Scientist: The target is a TusA family sulfurtransferase from Sulfolobaceae. Its site spans helices and neighboring loops, and the binder is an antibody Fv, numbered sequentially along each chain.

Target: MRVIDSIKVDRTDSCGERSPLFIIIKAIEKIKECGEAVEILMNDYDWYVSLKYILQIRGLDYKVEDKGKQDNFMKVQVIKDC

Starting binder: VH: QVQLQESGPGLVKPSETLSLTCTVSGFSVSDGAWHWVRQAPGKGLEWLGVIGRGGRTNYNTPFTSRLTISVDTSKNQFSLKLSSVTAADTAVYYCARILHDGLHHWGQGTLVTVSS VL: EIVLTQSPDFQSVTPKEKVTITCRASQSIDFFLHWYQQKPDQSPKLLIKHAAILESGIPSRFSGSGSGTDFTLTINSLEAEDAATYYCQQSYSSELTFGQGTKLEIK

The two are predicted to dock like this:
């Protein structure tokens, strides 16, 4: 596993390019090769739910792992595990 | 828990400035992004703009020359000013808070009539 | 400048029937599409966010689907209280836009 991007989303009330979900999607689009991963710190479970739906609808068979809490943030890893 | 309430004059003369205030309760105005949306009588919803954390604003393109949205943290309020109004600006004005990309909290709305 | 076009503009429906309302975006907005209900003389109420995620407290007869440009709101067994105007809204752009609305009446 190689983490290619680490992001922290601490905004629950932005839209467009500043939306947490938009930022998450853009980070995930950087994943190209097997073993690549993106690490996300988020402080709202709704983003985790939305992330899983989007991966499903896009047909991306990425592994989404909840790595527990860090301070007030949920740590999530998205891994292209071929 | 989060509550929004619009206030301001219900009648504004043409060419003057429409000015509204939204009072936020149950949440700090500093921590959210705050929207204005309007609805002309019998018509659909029209997004006007947002003020986000740090005072960043974004306005609907047709309104960029007439619209100002601002925050008063000491009163826990945000405000709308729309200059040079005409009868076309007659509408119910809503303040709203975005949460998880959706406009989750809305004020009750206030009708502003532009008339001589 | 993302235009959302709803269909139909108006629908009169018998209680207990299934209702389908569509929203088409002028460009792909991924899943950044939300649905609102507005009853006469009331503020809009968020029903569904991100095309398909039902908001807390909203009855399960409401559902949403779609991605990209074509989206659907479904009411599976219409109730009298569902008479309202329904709006789609996109948050893909930093400039939010609403569809023109679909007015739903009960026969």
């Amino acid at each position: 596993m190689r983490v290619i991007d680490s992001i922290k989303v601490d905004r629950t009330d932005s839209c467009g390019e500043r939306s947490p979900l938009f930022i998450i999607i853009k980070a995930i689009e950087k994943i190209k090769e097997c073993g690549e991963a993106v690490e996300i710190l988020m402080n709202d479970y709704d983003w985790y739910v939305s992330l899983k739906y989007i991966l499903q609808i896009r047909g991306l068979d990425y592994k989404v792992e909840d790595k527990g809490k860090q301070d007030n943030f949920m740590k999530v890893q998205v891994i292209k595990d071929c | 828990q989060v509550q929004l309430q619009e206030s301001g004059p219900g009648l504004v003369k043409p060419s003057e400035t429409l000015s509204l205030t939204c009072t936020v309760s149950g949440f700090s105005v500093s921590d959210g992004a705050w929207h204005w949306v309007r609805q002309a009588p019998g018509k659909g919803l029209e997004w006007l703009g947002v003020i986000g954390r740090g005072g960043r604003t974004n306005y609907n393109t047709p309104f960029t020359s007439r619209l100002t949205i601002s925050v008063d943290t000491s009163k826990n309020q945000f405000s709308l000013k729309l200059s040079s109004v005409t009868a076309a600006d007659t509408a119910v004005y809503y303040c709203a808070r975005i949460l998880h990309d959706g406009l989750h909290h809305w004020g009750q709305g206030t009708l502003v009539t532009v008339s001589s | 400048e993302i235009v959302l076009t709803q269909s139909p503009d108006f629908q009169s429906v018998t209680p207990k029937e299934k209702v389908t309302i569509t929203c088409r975006a002028s460009q792909s907005i991924d899943f950044f599409l939300h649905w609102y209900q507005q009853k006469p003389d009331q503020s809009p109420k968020l029903l569904i966010k991100h095309a398909a995620i039902l908001e807390s407290g909203i009855p399960s007869r409401f559902s949403g689907s779609g991605s990209g440009t074509d989206f659907t709101l479904t009411i599976n067994s219409l109730e009298a209280e569902d008479a309202a105007t329904y709006y789609c809204q996109q948050s893909y752009s930093s400039e939010l836009t609403f569809g023109q609305g679909t007015k739903l009446e009960i026969k």

Colleague: All structures and outcomes here are computed rather than measured, so real binding may differ. Each mutant is compared with its parent, the best design so far.

Scientist: Light Phe31, in CDR-L1, rests against target Ile54, Ile57 and Arg58. Does mutating it to Val diminish binding?

Colleague: No, predicted binding is enhanced, and this becomes the parent. Valine keeps only target Ile54, so a compact hydrophobic group may suffice.

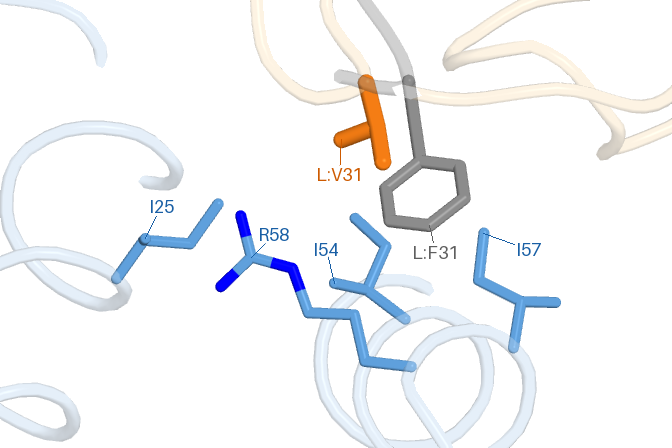
Light Phe31 (gray) to Val (orange), with target Ile54, Ile57 and Arg58 (blue). Dashes in these pictures mark polar contacts in a single prediction; the description keeps to bonds found in a majority of the models.

Scientist: Heavy Asp101, in CDR-H3, hydrogen-bonds to target Ser19 and touches Trp47. Would Leu make the complex more or less stable?

Colleague: Less stable, as modelled. Leucine touches target Cys15, Ser19 and Trp47, but that packing apparently cannot replace the hydrogen bond.

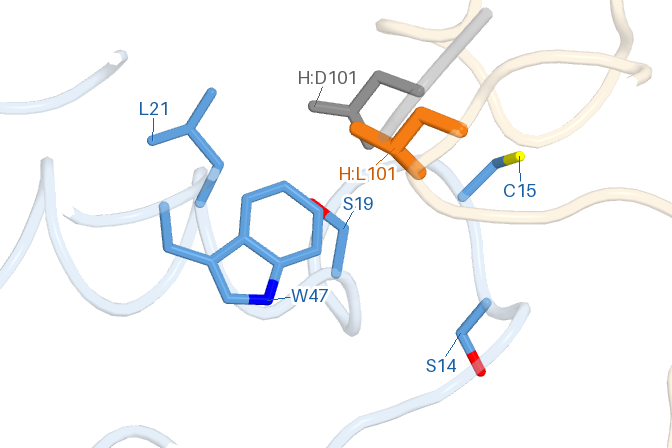
Heavy Asp101 to Leu, with target Cys15, Ser19 and Trp47.

Scientist: Light Phe32 contacts target Leu21, Phe22 and Ile25, while light Ser91 shares a backbone hydrogen bond with target Gly16. What is the net effect of Phe32 to Glu with Ser91 to Asn?

Colleague: A large predicted loss, with no reliable placement of the binder. Burying a charge against that hydrophobic patch could be costly, though neither mutation is isolated.

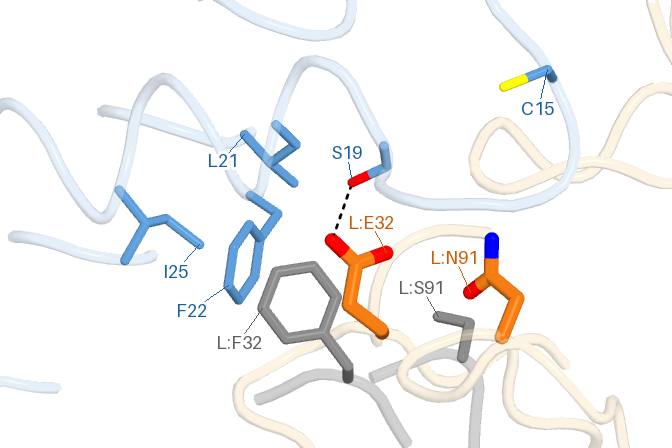
Light Phe32 to Glu and Ser91 to Asn, with target Cys15, Leu21, Phe22 and Ile25.

Scientist: Heavy Leu99, in CDR-H3, has no consistent contact. Does changing it to His, with light Phe32 to Trp on the hydrophobic patch, outperform the parent?

Colleague: No, it is predicted to underperform badly. Tryptophan keeps the same partners, histidine grazes target Asp44, and heavy Ala33 loses its backbone hydrogen bond to target Asp13. These contacts hardly explain so large a drop.

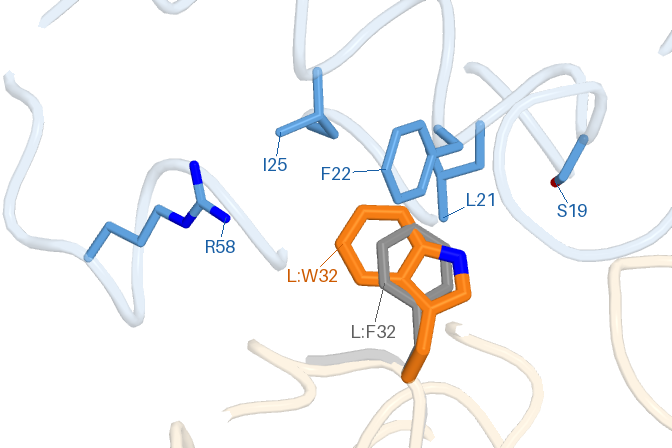
Light Phe32 to Trp, with target Leu21, Phe22 and Ile25.

Scientist: Heavy His100 hydrogen-bonds to target Asp44 and Asp46 and lies against Trp47. Does Trp there diminish binding?

Colleague: Yes, in the prediction. The new ring only brushes target Ser14 and Pro20, and probably cannot fit where histidine bridges both carboxylates.

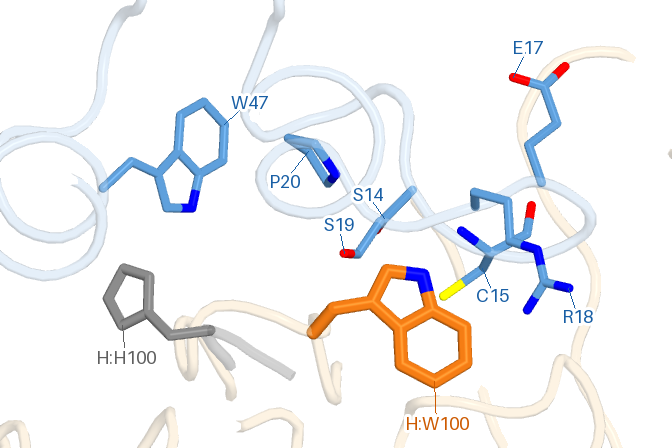
Heavy His100 to Trp, with target Ser14, Pro20 and Trp47.

Scientist: Light Val31 touches target Ile54. How stable would the complex be with Ser instead?

Colleague: Far less stable, computationally, with no trustworthy binding arrangement. This position seems to need a nonpolar side chain against the helix.

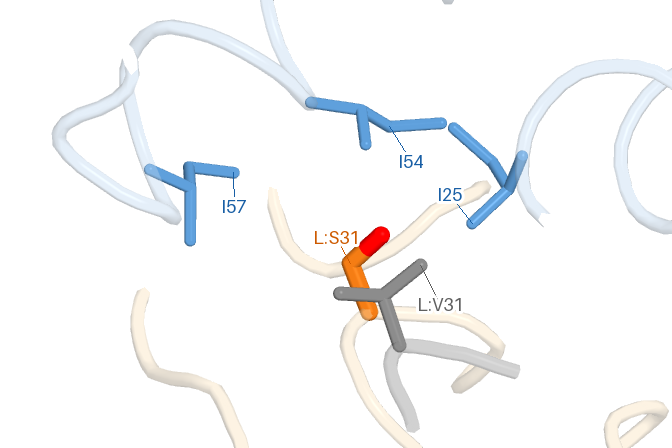
Light Val31 to Ser, with target Ile25, Ile54 and Ile57.

Scientist: Heavy Gly32, in CDR-H1, skims target Asp13. What is the net effect of mutating it to Asp?

Colleague: Essentially none is predicted, so the parent stays. Aspartate grazes target Arg11 and Thr12. Heavy Ala33 loses its bond to target Asp13 and heavy Ile98 leaves target Cys15, apparently at little cost.

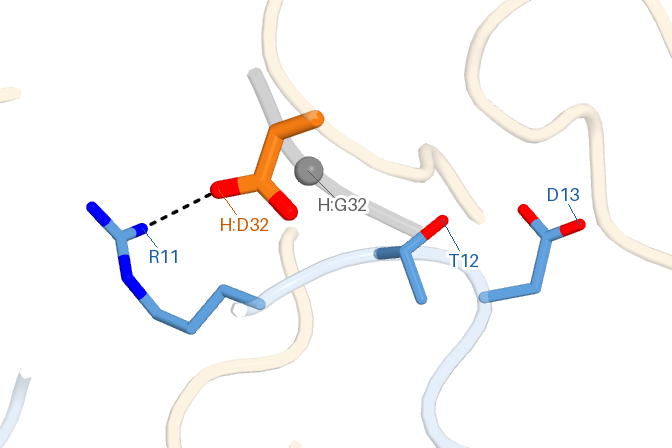
Heavy Gly32 to Asp, with target Arg11, Thr12 and Asp13.

Scientist: Light His50, in CDR-L2, touches target Leu21, and light Leu96, in CDR-L3, touches target Cys15. Does His50 to Met with Leu96 to Ile outperform the parent?

Colleague: No, it is expected to underperform. Both contacts persist and light Val31 adds target Ile57, so the contacts leave the loss unexplained.

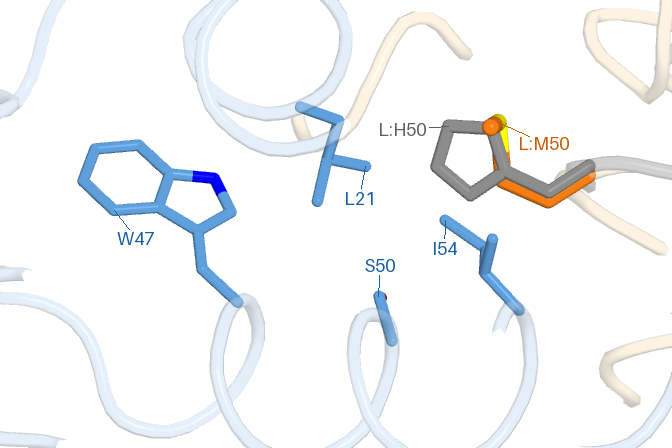
Light His50 to Met, with target Leu21, Trp47 and Ser50.

Scientist: Heavy Arg56, in CDR-H2, lacks a steady partner, while light Phe32 covers the hydrophobic patch. Is binding diminished by Arg56 to Lys with Phe32 to Gln?

Colleague: Yes, modelled binding falls. Lysine reaches target Cys15. Glutamine hydrogen-bonds to target Ser19 and keeps Leu21 but gives up Phe22 and Ile25, a plausible cause that this pair cannot establish.

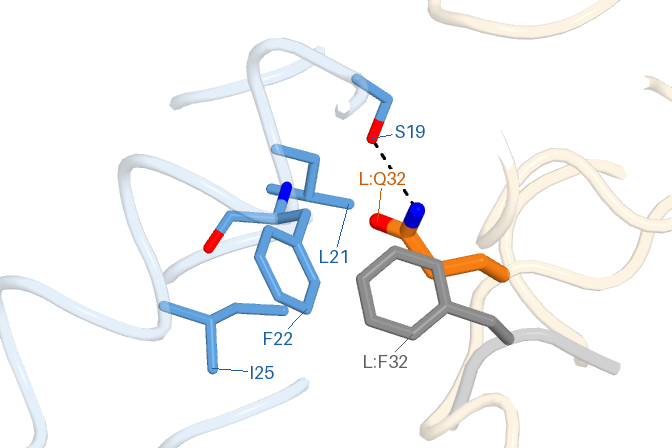
Light Phe32 to Gln, with target Ser19, Leu21, Phe22 and Ile25.

Scientist: Would mutating the unengaged heavy Leu99 to Phe make the complex more or less stable?

Colleague: About equally stable, by prediction, so leucine stays. The ring meets target Thr12, perhaps offsetting two losses: heavy Ala33's bond to target Asp13 and light Ile53's contact with target Ser50.

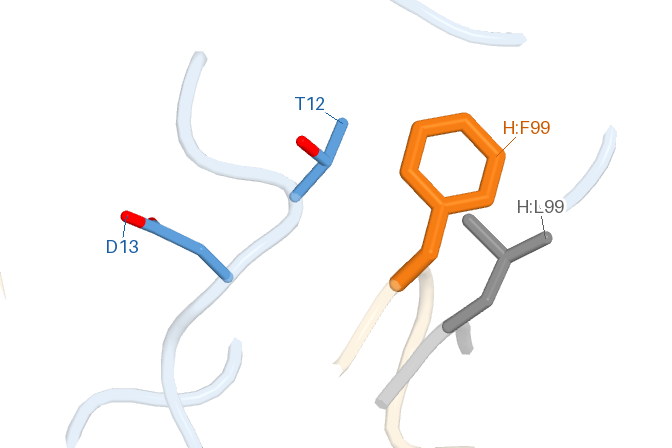
Heavy Leu99 to Phe, with target Thr12 and Asp13.

Scientist: Heavy Asn58, in CDR-H2, also lacks a lasting contact. What is the net effect of Asn58 to Asp with heavy Leu99 to Ile?

Colleague: A predicted gain, and both carry forward. Aspartate finds no regular partner, isoleucine just reaches target Asp13, and light Ile53 leaves target Ser50. The contacts offer no clear reason, and neither mutation can be credited alone.

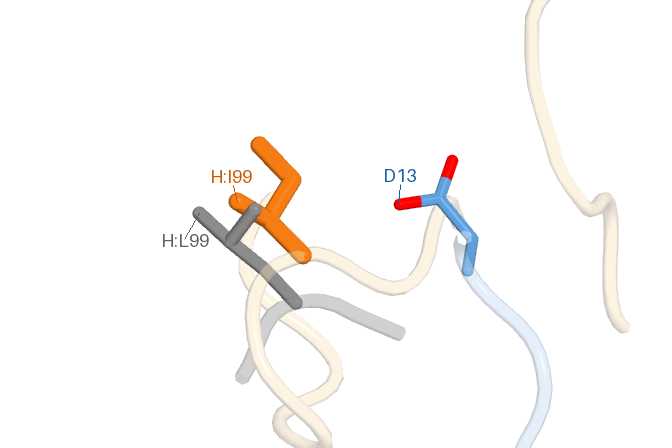
Heavy Leu99 to Ile, with target Asp13.

Scientist: Heavy Gly52, in CDR-H2, has no persistent contact either. Does the Glu mutant outperform the new parent?

Colleague: Yes, it outperforms in the model and becomes the parent. Glutamate packs against and hydrogen-bonds to target Ser14, and forms a salt bridge with Arg18. Heavy Arg56 now leans on that arginine, while light His50 loses packing with target Ser50. The acid likely helps by complementing the target's positive charge.

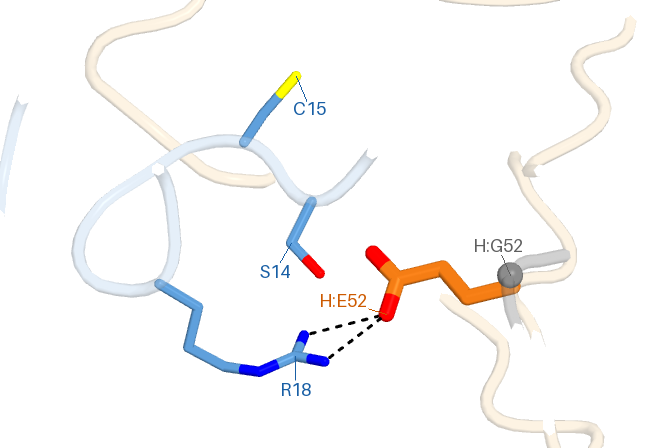
Heavy Gly52 to Glu, with target Ser14, Cys15 and Arg18.

Scientist: Light Phe32 and light Tyr92 both touch target Phe22 in the hydrophobic patch. Does Phe32 to Tyr with Tyr92 to His diminish binding?

Colleague: Yes, predicted binding drops sharply. Both still touch target Phe22, and the new tyrosine keeps Leu21 but loses Ile25. Added polarity at either position may suit this patch poorly.

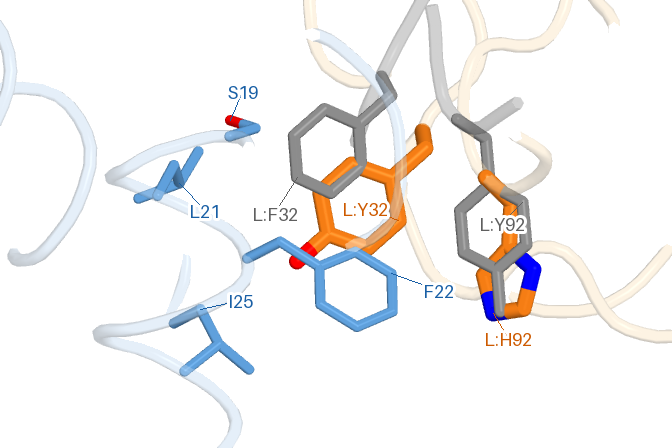
Light Phe32 to Tyr and Tyr92 to His, with target Leu21, Phe22 and Ile25.

Scientist: Heavy Ile99 grazes target Asp13. Would Tyr make the complex more or less stable?

Colleague: About equally stable, as computed, so isoleucine stays. Tyrosine touches target Thr12 and hydrogen-bonds to Asp44, and light Ile53 regains target Ser50. The new bond may merely replace one to water.

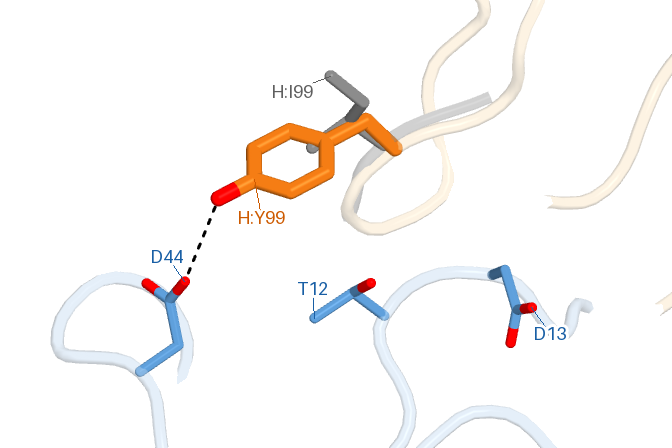
Heavy Ile99 to Tyr, with target Thr12, Asp13 and Asp44.

Scientist: Heavy Asp31, in CDR-H1, brushes target Asp13. What is the net effect of Asn there?

Colleague: No real change is expected, and the parent stays. The contact remains marginal, suggesting that this charge matters little.

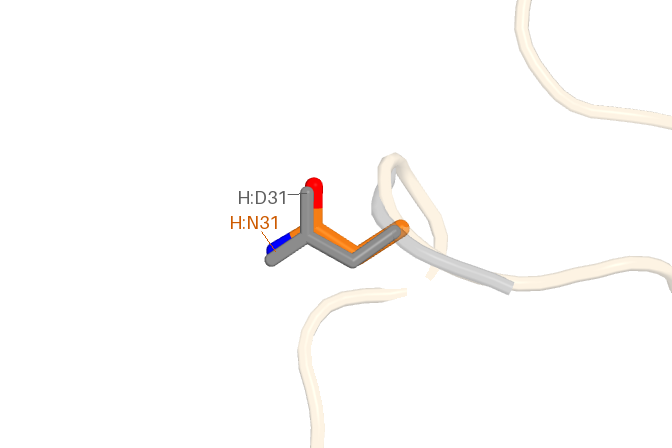
Heavy Asp31 to Asn, with no target residue close enough to draw.

Scientist: Light Ser94, in CDR-L3, lightly touches target Cys15 and Gly16. Does the Gly mutant outperform the parent?

Colleague: No, they are predicted to perform alike, so serine stays. Glycine skims only target Gly16, and the hydroxyl seems dispensable.

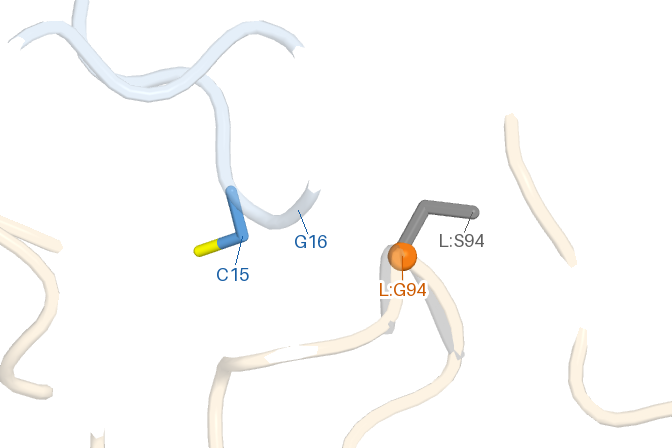
Light Ser94 to Gly, with target Cys15 and Gly16.

Scientist: Heavy Ile99 grazes target Asp13, and light Val31 now touches target Tyr53 and Ile54. Is binding diminished by Ile99 to Glu with Val31 to Phe?

Colleague: No, predicted binding is about the same, and the parent stays. Glutamate still skims target Asp13, phenylalanine covers target Ile54, Ile57 and Arg58, and light Ile53 regains target Ser50. Valine's earlier advantage may depend on context or be masked by the accompanying mutation.

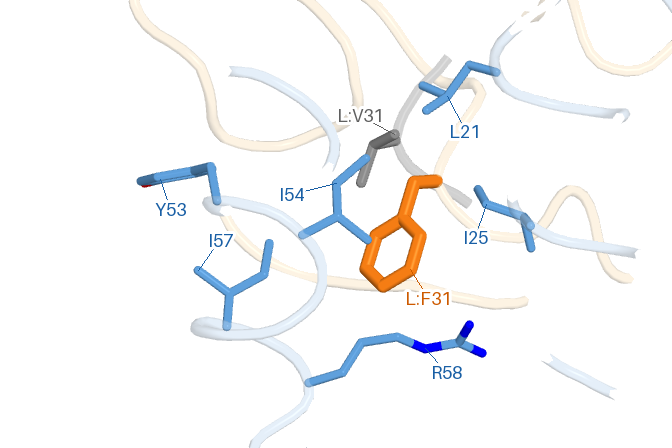
Light Val31 to Phe, with target Tyr53, Ile54, Ile57 and Arg58.

Scientist: Which design is best overall?

Colleague: The one carrying light Phe31 to Val and heavy Gly52 to Glu, Asn58 to Asp and Leu99 to Ile. It is predicted to bind far better than the starting design, with moderate confidence in its interface.

Final binder: VH: QVQLQESGPGLVKPSETLSLTCTVSGFSVSDGAWHWVRQAPGKGLEWLGVIERGGRTDYNTPFTSRLTISVDTSKNQFSLKLSSVTAADTAVYYCARIIHDGLHHWGQGTLVTVSS VL: EIVLTQSPDFQSVTPKEKVTITCRASQSIDVFLHWYQQKPDQSPKLLIKHAAILESGIPSRFSGSGSGTDFTLTINSLEAEDAATYYCQQSYSSELTFGQGTKLEIK

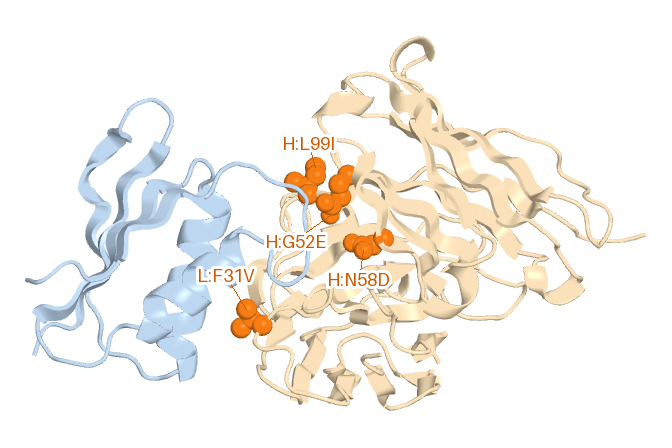
The final complex, with the target pale blue, the binder pale orange and mutated side chains as orange spheres.

Scientist: What does this target want from a binder?

Colleague: Against its helices, the predictions favor nonpolar side chains: light Phe32 on target Leu21, Phe22 and Ile25, and a hydrophobic residue at light 31, such as valine, on target Ile54. Elsewhere they favor matched polar partners: heavy His100 for target Asp44 and Asp46, heavy Asp101 for target Ser19, and heavy Glu52 for target Ser14 and Arg18. Light Asp30 and Lys49 form salt bridges with target Arg58 and Asp46 respectively, though their importance is untested.

The predictions disfavor serine at light 31 and trading the hydrogen bonds at heavy 100 or 101 for hydrophobic bulk. Every mutant replacing light Phe32 also fares worse, although each carries a second mutation. Heavy 31, heavy 32 and light 94 appear tolerant, as does heavy 99, with histidine there remaining in doubt.